Nanobody mutations against an Acetobacter LprI-like protein

The target is a lysozyme inhibitor LprI-like N-terminal domain-containing protein from Acetobacter, and the sequence shown may be one domain of it. The site lies across helices that display a mix of aromatic, polar and acidic side chains. All structures and binding changes described here are computational predictions, not laboratory observations.

Target sequence: MVTKAFALTLVATLLTLPAYAYAQHMNDPNTPCRGVGPESKFTHCLYNAAQNADTHLQQTFQNIQGKIHGSDLENFQKMEKMWVLYKNSFCDAEYALYDGGSGGPSAHFACLEALTRHHEDELKTAYGRYLD

Starting nanobody: EVQLLESGGGEVQPGGSLRLSCAASGFTFSTSNMSWYRQAPGKQREWVSTIAYNGSTEYAESVKGRFTISRDNAKNTLYLQMSSLRAEDTAVYYCAKLKLFGSVENEEDFDYWGQGTLVTVKP

A model of the two together, with the target as the first chain:
């Protein structure tokens, strides 16, 4: 009887803590603008960071697009369209978790920055031979 | 679904005033940069004004001092107050949302536009 209770406690400890420690993109330690205050300056810093991530992604996307052709180009363009829809839907959903609270705009921009930065990294991984 | 619904257009005399409204739904309005565009008969669509998520504004030179863009984030509504109207202001006016992923060749997939509202300034 003692051994069954001990095993249950170990399983619960392993499965929950890391995921909840980084809930929301603006709380991710890799999120830019950490330490910027007050709140309006933090929000604007994240807005600029999302804009910069978008500019870099756009440059990487255009560089790859100009070097691929035929069905590879068609697949690349379809992937990008689907990713844009995913990003917008995902970050709108994350924003909605704030239910109009003052943290919402920062959470939205942090989500847009993070997904955009991650997507550019994926493009560099998949299409790296077309970049230089 | 994203919707942008313009209203407030009509006929006015030169020197008159109108206020356009754009009701927005289906996206996060308070973090979006919003714009007004217009298209006169037989001409290309032209930019009129932009208001950023934080309230910063910019205007086309042709409308500075006469038009005022504003937003009400609680009502998800964009406004354009037009005064000192001239015949050359006659156009269909559109509100628009641009995505942070800038304008590219596939604008129809990423930018959202309203149906437009007609403003006619009598000659």
């Amino acid at each position: 009887m003692v051994t069954k209770a001990f095993a249950l406690t170990l399983v619960a400890t392993l499965l929950t803590l890391p995921a909840y420690a980084y809930a929301q993109h603006m709380n991710d330690p890799n999120t830019p603008c950490r330490g910027v205050g007050p709140e309006s300056k933090f929000t604007h810093c994240l807005y600029n960071a999302a804009q910069n991530a978008d500019t870099h992604l756009q440059q990487t996307f255009q560089n790859i697009q100009g070097k691929i052709h035929g069905s590879d180009l068609e697949n690349f363009q379809k992937m990008e369209k689907m990713w844009v829809l995913y990003k917008n839907s995902f970050c709108d959903a994350e924003y909605a978790l704030y239910d109009g609270g003052s943290g919402g705009p920062s959470a939205h921009f942090a989500c847009l920055e993070a997904l955009t930065r991650h997507h550019e990294d994926e493009l560099k991984t998949a299409y790296g031979r077309y970049l230089d | 679904e994203v919707q942008l619904l313009e209203s407030g257009g009509g006929e006015v005399q030169p020197g008159g005033s109108l206020r356009l409204s754009c009701a927005a739904s289906g996206f996060t309005f308070s973090t979006s940069n919003m714009s007004w565009y217009r298209q006169a008969p037989g001409k290309q669509r032209e930019w009129v004004s932009t208001i950023a998520y934080n309230g910063s504004t910019e205007y086309a030179e042709s409308v500075k001092g006469r038009f005022t863009i504003s937003r009400d984030n609680a009502k998800n509504t964009l406004y354009l107050q037009m005064s000192s109207l001239r015949a050359e202001d006659t156009a269909v006016y559109y509100c628009a949302k641009l995505k942070l992923f800038g304008s590219v060749e596939n604008e129809e997939d990423f930018d959202y536009w309203g149906q437009g509202t007609l403003v006619t300034v009598k000659p």

Numbering runs sequentially along each chain rather than by an antibody scheme. Each trial mutates the reference, meaning the best design so far, and is compared with it.

Problem 1. In the binder's CDR1 loop, Thr28 hydrogen-bonds to target Asp92 and rests against Tyr95 and His108, while Ser30 hydrogen-bonds to target Tyr95. Is T28Y+S30I predicted to improve binding, or is it a liability?

Solution. It is a large predicted liability, and the reference stands. The variant cannot be placed reliably on the target. Losing the small hydroxyl side chains may be responsible, but neither mutation can be blamed alone.

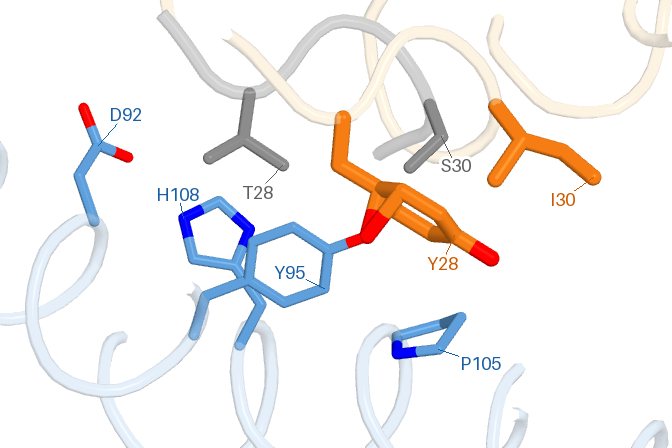
T28Y+S30I is shown with old side chains in gray, new ones in orange, and target Asp92, Tyr95, Pro105 and His108 in blue. Only one of the repeated predictions is pictured each time, with dashes for its possible hydrogen bonds; a bond that most other predictions lack is treated as absent in the text.

Problem 2. Binder Thr31, in CDR1, sits against target Pro105, His108 and Phe109 and hydrogen-bonds to the histidine. Would T31Y be considered an affinity-maturing change?

Solution. No, it erodes predicted affinity and is dropped. No dependable binding arrangement emerges, possibly because a tyrosine ring is too big for the space threonine occupies.

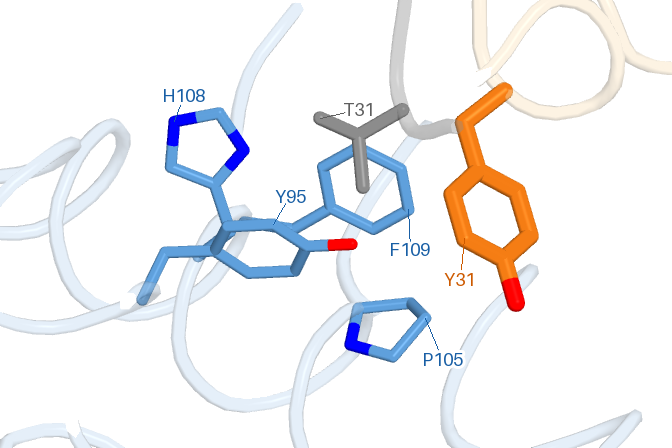
T31Y is shown with target Tyr95, Pro105, His108 and Phe109.

Problem 3. Binder Ser30 makes its hydrogen bond to target Tyr95. Does S30R sacrifice binding strength?

Solution. No, modelled strength improves, and S30R joins the reference. Arg30 lies against target Tyr95 and Pro105. Its long side chain probably covers enough of these rings to outweigh the lost hydrogen bond.

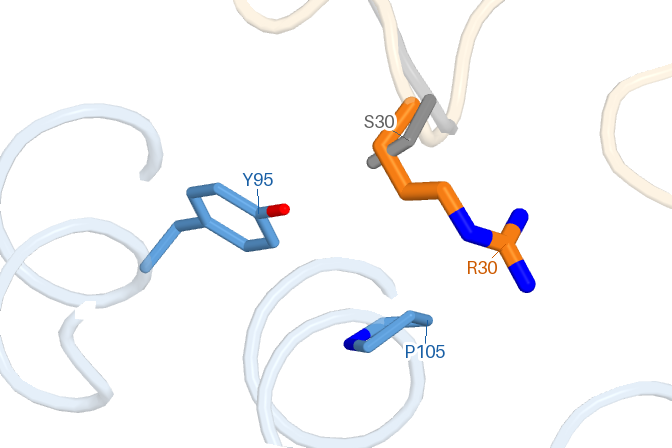
S30R is shown with target Tyr95 and Pro105.

Problem 4. Binder Asn33, in CDR1, hydrogen-bonds to target Tyr47. What is the binding verdict on N33F?

Solution. Unfavorable: predicted binding is much weaker, so Asn33 stays. The modelled complex becomes uncertain. Phenylalanine cannot replace the amide's hydrogen bond, and its rigid ring may also crowd the target tyrosine.

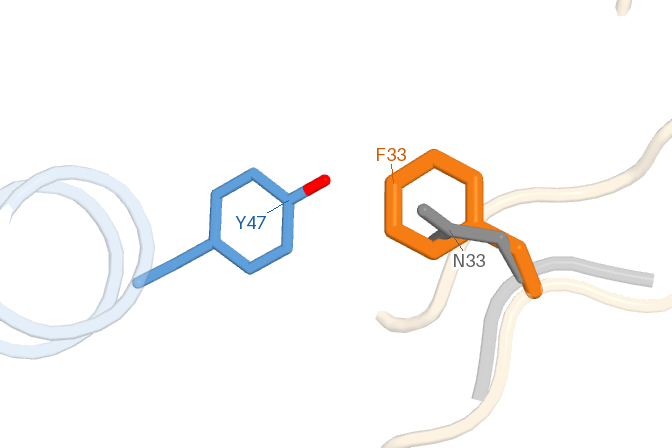
N33F is shown with target Tyr47.

Problem 5. In the binder's CDR3, Phe101 leans on target Asp54, while Ser103 has no consistent target partner. Does F101V+S103N improve binding, or is it a liability?

Solution. It improves predicted binding, and both mutations are carried forward. Val101 touches target Gln51 as well as Asp54, while Asn103 makes no lasting contact. A compact side chain may fit this polar stretch of helix better than a ring, although the two mutations' effects cannot be separated.

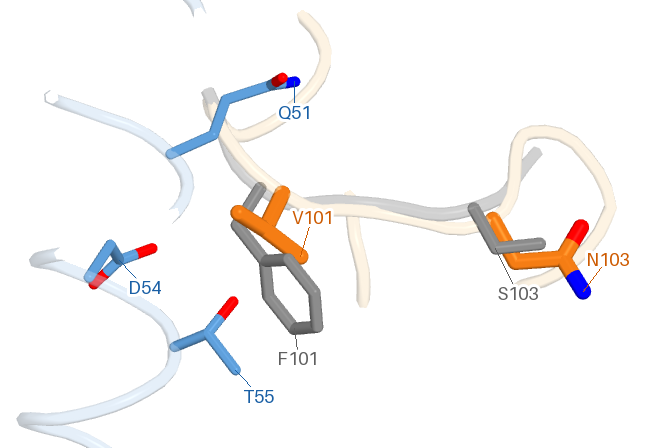
F101V+S103N is shown with target Gln51, Asp54 and Thr55.

Problem 6. Binder Ala52, in CDR2, has no regular contact with the target. Would A52I count as affinity-maturing?

Solution. No, computed affinity stays about flat, and the reference keeps alanine. Ile52 only grazes target Tyr47. Hydrogen bonds appear from binder Arg30 to the backbone of target Gly100 and Gly101, and from binder Tyr53 to the backbone of target His44. The contacts do not explain why these additions bring no benefit.

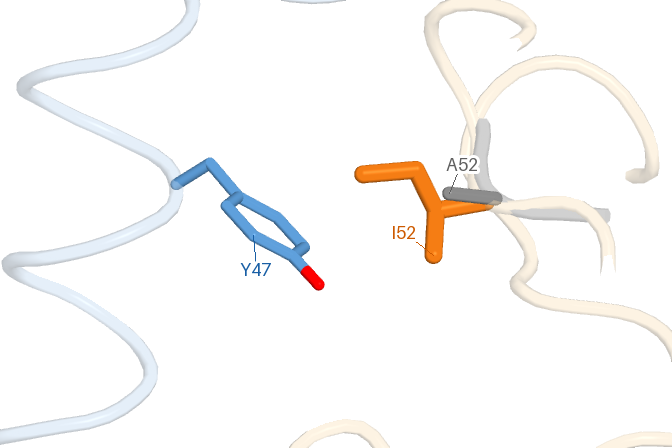
A52I is shown with target Tyr47.

Problem 7. Binder Leu100, in CDR3, nestles against target Tyr47, Ala50 and Gln51, and its backbone hydrogen-bonds to Gln51. Does L100I sacrifice binding strength?

Solution. No, predicted strength is roughly preserved, and Leu100 remains in the reference. Ile100 keeps those interactions and also reaches target Asp54 and Phe109. The two aliphatic side chains are equal in size and appear to fill this patch comparably well.

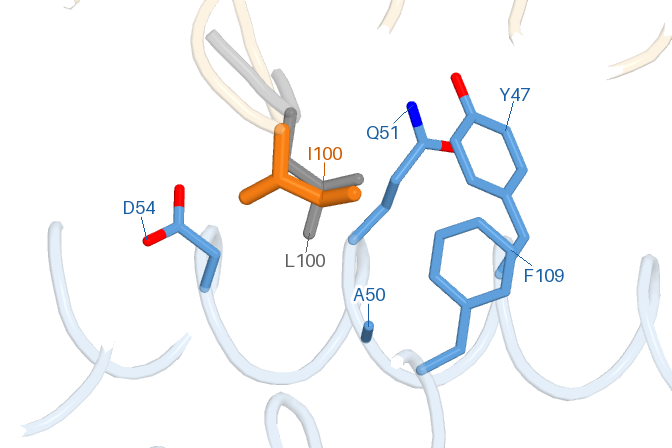
L100I is shown with target Tyr47, Ala50, Gln51, Asp54 and Phe109.

Problem 8. Binder Leu100 still contacts target Tyr47, Ala50 and Gln51. What is the binding verdict on L100D?

Solution. Unfavorable: computed binding is far weaker, and the mutation is discarded. The binder shifts, leaving its Asp100 just brushing target Lys87 and Asn88 while its Val101 meets target Ala50. Burying a carboxylate on a largely nonpolar patch near target Asp54 is probably costly.

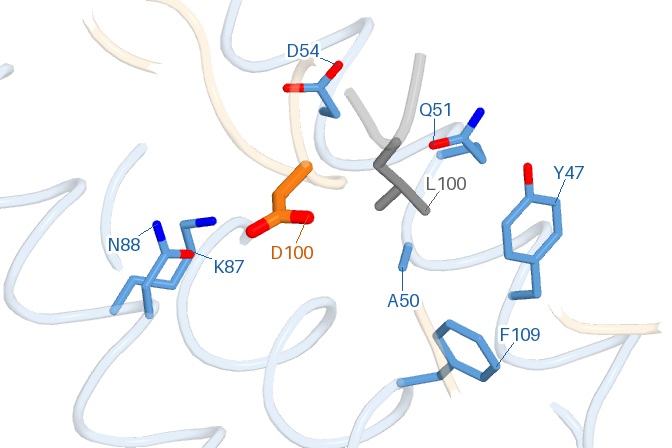
L100D is shown with target Tyr47, Ala50, Gln51, Asp54, Lys87, Asn88 and Phe109.

Problem 9. Binder Thr31 touches target Pro105, His108 and Phe109, with a hydrogen bond to His108. Does T31V improve binding, or is it a liability?

Solution. Neither; it is predicted to be neutral, and Thr31 stays. Val31 gives up the hydrogen bond but keeps the same neighbors and adds target Tyr95, while binder Thr28 loses contact with target His108. Valine closely resembles threonine in shape, so size seems to matter more here than the hydroxyl.

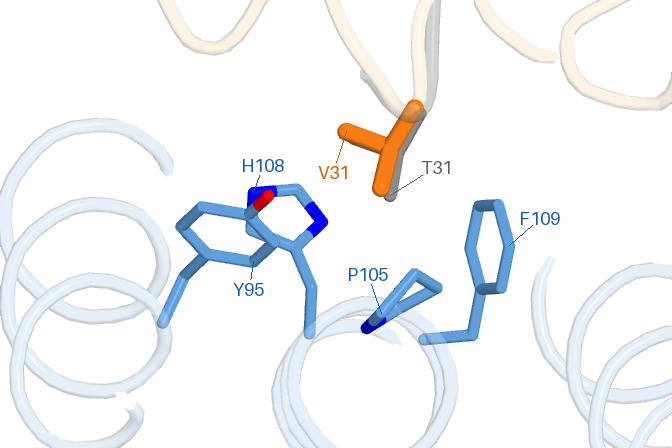
T31V is shown with target Tyr95, Pro105, His108 and Phe109.

Problem 10. Binder Tyr53, in CDR2, lies against target Thr43, His44, Tyr47 and Phe109 and hydrogen-bonds to His44. Would Y53D mature affinity?

Solution. No, it sharply erodes predicted affinity, and Tyr53 is retained. The variant has no trustworthy placement on the target. A short, charged aspartate probably cannot substitute for a broad ring among these aromatic residues.

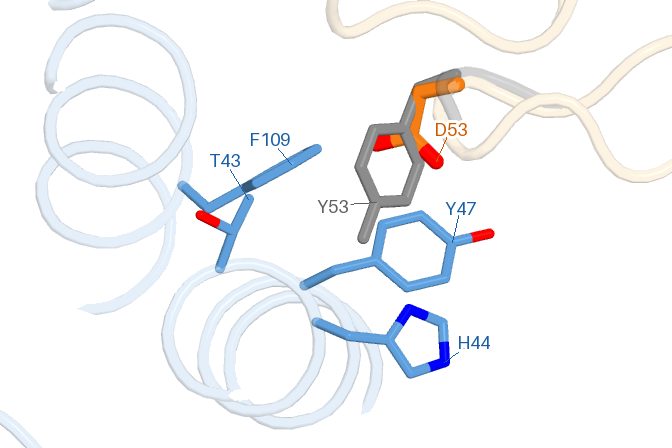
The Y53D variant is laid onto the reference's pose, with target Thr43, His44, Tyr47 and Phe109.

Problem 11. Binder Leu100 rests on target Tyr47, Ala50 and Gln51, with its backbone bonded to Gln51. Does L100F sacrifice binding strength?

Solution. Yes, modelled strength is sacrificed, so the reference is unchanged. Phe100 keeps those neighbors and extends to target Phe109 and Leu112, but the backbone hydrogen bond disappears. Accommodating the ring may pull the loop out of position, so touching more residues need not help.

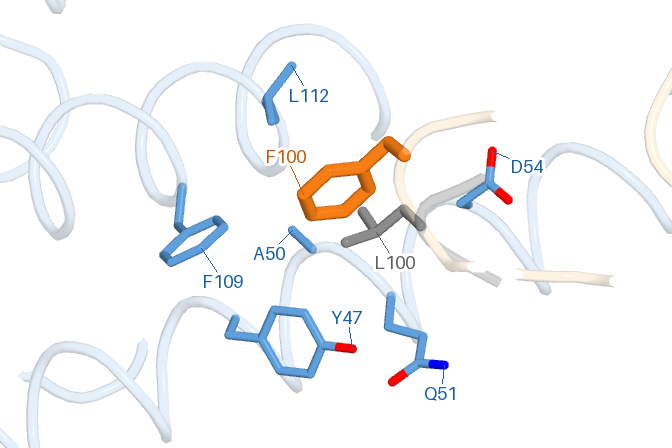
L100F is shown with target Tyr47, Ala50, Gln51, Asp54, Phe109 and Leu112.

Problem 12. In the binder's CDR3, Leu100 engages target Tyr47, Ala50 and Gln51, whereas Asn106 has no stable target contact. What is the binding verdict on L100D+N106L?

Solution. Unfavorable: binding is expected to be much weaker, and neither mutation is kept. The binder's position is unresolved. Given trial 8, the aspartate is the likely cause, and the separate effect of N106L is unknown.

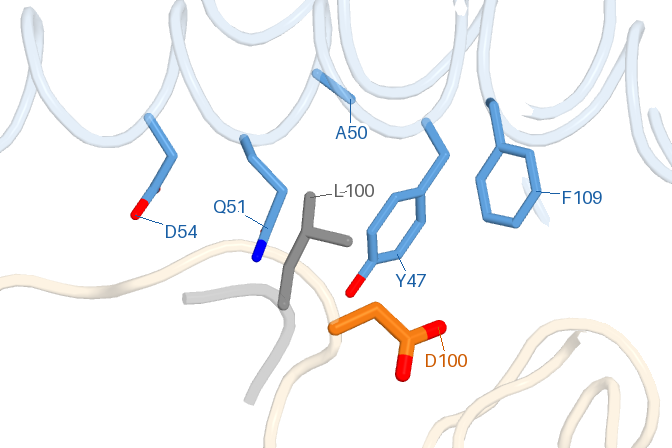
L100D is shown with target Tyr47, Ala50, Gln51, Asp54 and Phe109.

Problem 13. Binder Phe110, in CDR3, makes no sustained contact with the target. Does F110Y improve binding, or is it a liability?

Solution. It improves computed binding and enters the reference. Tyr110 also lacks a regular target partner, so contacts do not explain the gain. The added hydroxyl might help support the loop's shape.

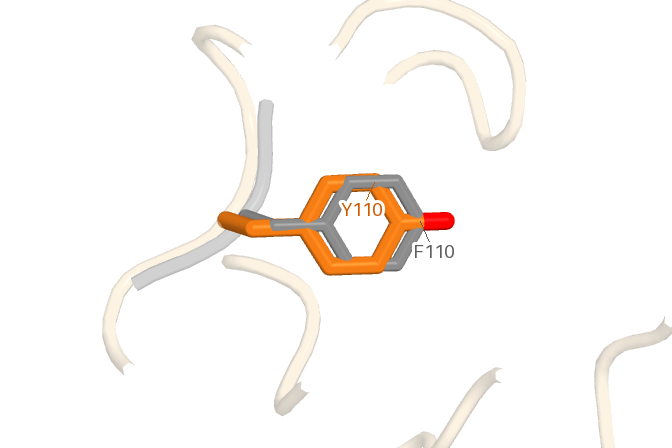
F110Y is shown, with no target residue close enough to be drawn.

Problem 14. In the updated reference, binder Thr31 contacts target Pro105, His108 and Phe109 and hydrogen-bonds to His108. Would T31Y be affinity-maturing in this background?

Solution. No, predicted affinity erodes severely, and Thr31 is kept. As in trial 2, the complex cannot be modelled with confidence. The intervening mutations apparently make no room for a ring here.

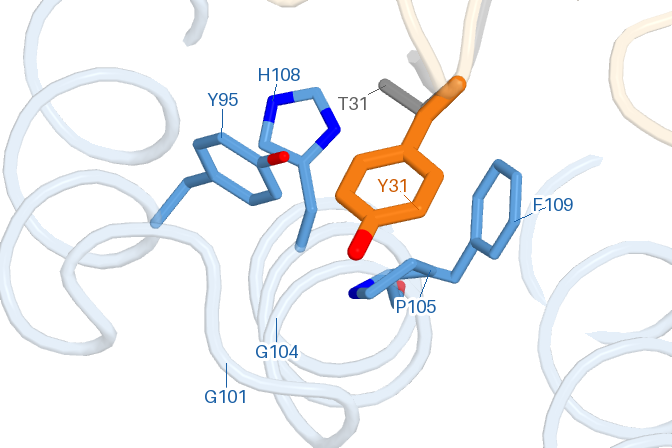
The T31Y variant is laid onto the reference's pose, with target Tyr95, Gly101, Gly104, Pro105, His108 and Phe109.

Problem 15. Binder Phe27, in CDR1, makes only glancing contact with target Asp92. Does F27R sacrifice binding strength?

Solution. Yes, predicted strength falls, and Phe27 stays. Arg27 settles against target Tyr95 and Ala96, but binder Thr28 loses its hydrogen bond to target Asp92 and its contact with Tyr95. Phenylalanine may serve mainly to hold CDR1 in a shape that positions its neighbor.

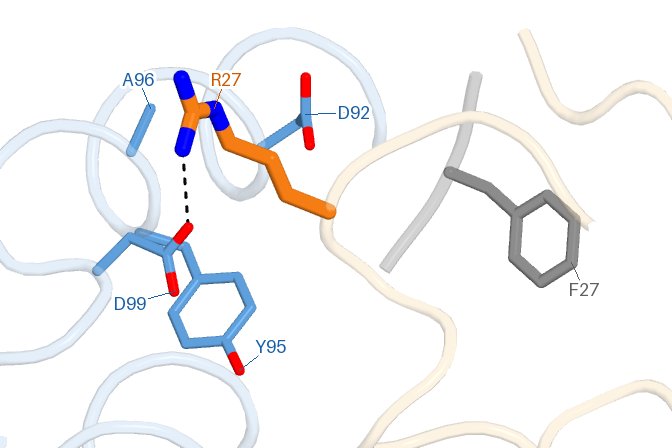
F27R is shown with the old binder laid onto the new pose, beside target Asp92, Tyr95, Ala96 and Asp99.

Problem 16. Binder Asn33 forms a hydrogen bond with target Tyr47. What is the binding verdict on N33L?

Solution. Unfavorable: modelled binding is weaker, and the reference stands. Leu33 touches target Tyr47 without hydrogen-bonding to it. Together with N33F, this suggests that the polar interaction matters and that extra bulk compounds its loss.

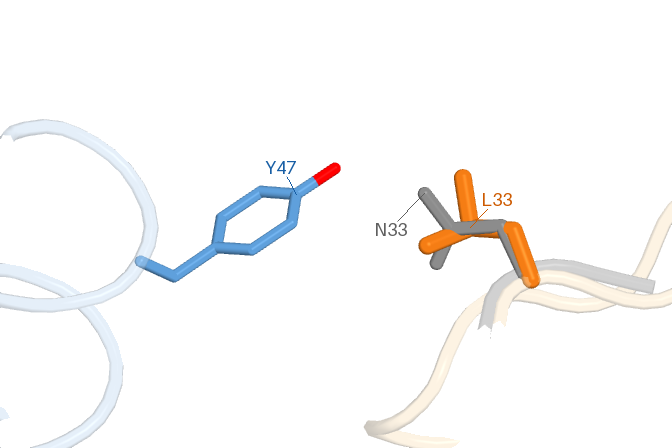
N33L is shown with target Tyr47.

The best design overall carries S30R+F101V+S103N+F110Y and is predicted to bind far better than the starting nanobody, with a confidently modelled interface.

Final nanobody: EVQLLESGGGEVQPGGSLRLSCAASGFTFRTSNMSWYRQAPGKQREWVSTIAYNGSTEYAESVKGRFTISRDNAKNTLYLQMSSLRAEDTAVYYCAKLKLVGNVENEEDYDYWGQGTLVTVKP

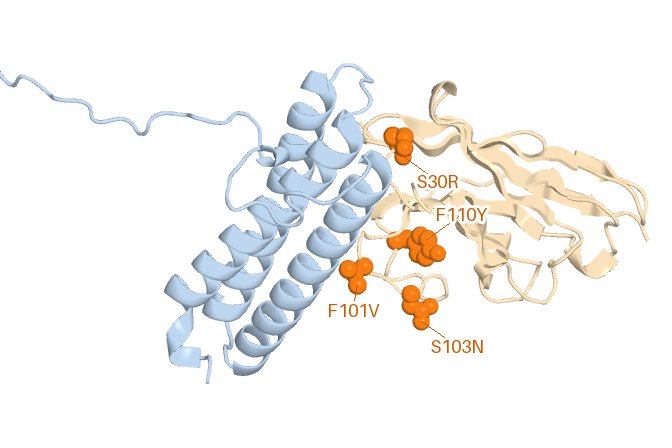
The whole final complex is shown with the target in pale blue, the binder in pale orange, and side chains that differ from the start as orange spheres.

The predictions favor a binder that engages these helices with all three CDR loops. In CDR1, they favor arginine at 30 against target Tyr95 and Pro105, a small branched threonine or valine at 31 against target Pro105, His108 and Phe109, and a polar asparagine at 33 bonded to target Tyr47. Binder Thr28 supplies a hydrogen bond to target Asp92, perhaps supported by binder Phe27. In CDR2, the favored residue at 53 is tyrosine, set among target His44, Tyr47 and Phe109.

In CDR3, the predictions favor aliphatic leucine or isoleucine at 100, covering target Tyr47 and Ala50 while keeping the backbone bond to target Gln51. Binder Val101 and Asn103 are favored as a pair, as is binder Tyr110 away from the interface. The changes to avoid are those predicted to weaken binding: aromatic rings at 31, 33 or 100, aspartate at 53 or 100, leucine at 33, arginine at 27, and the combination T28Y+S30I.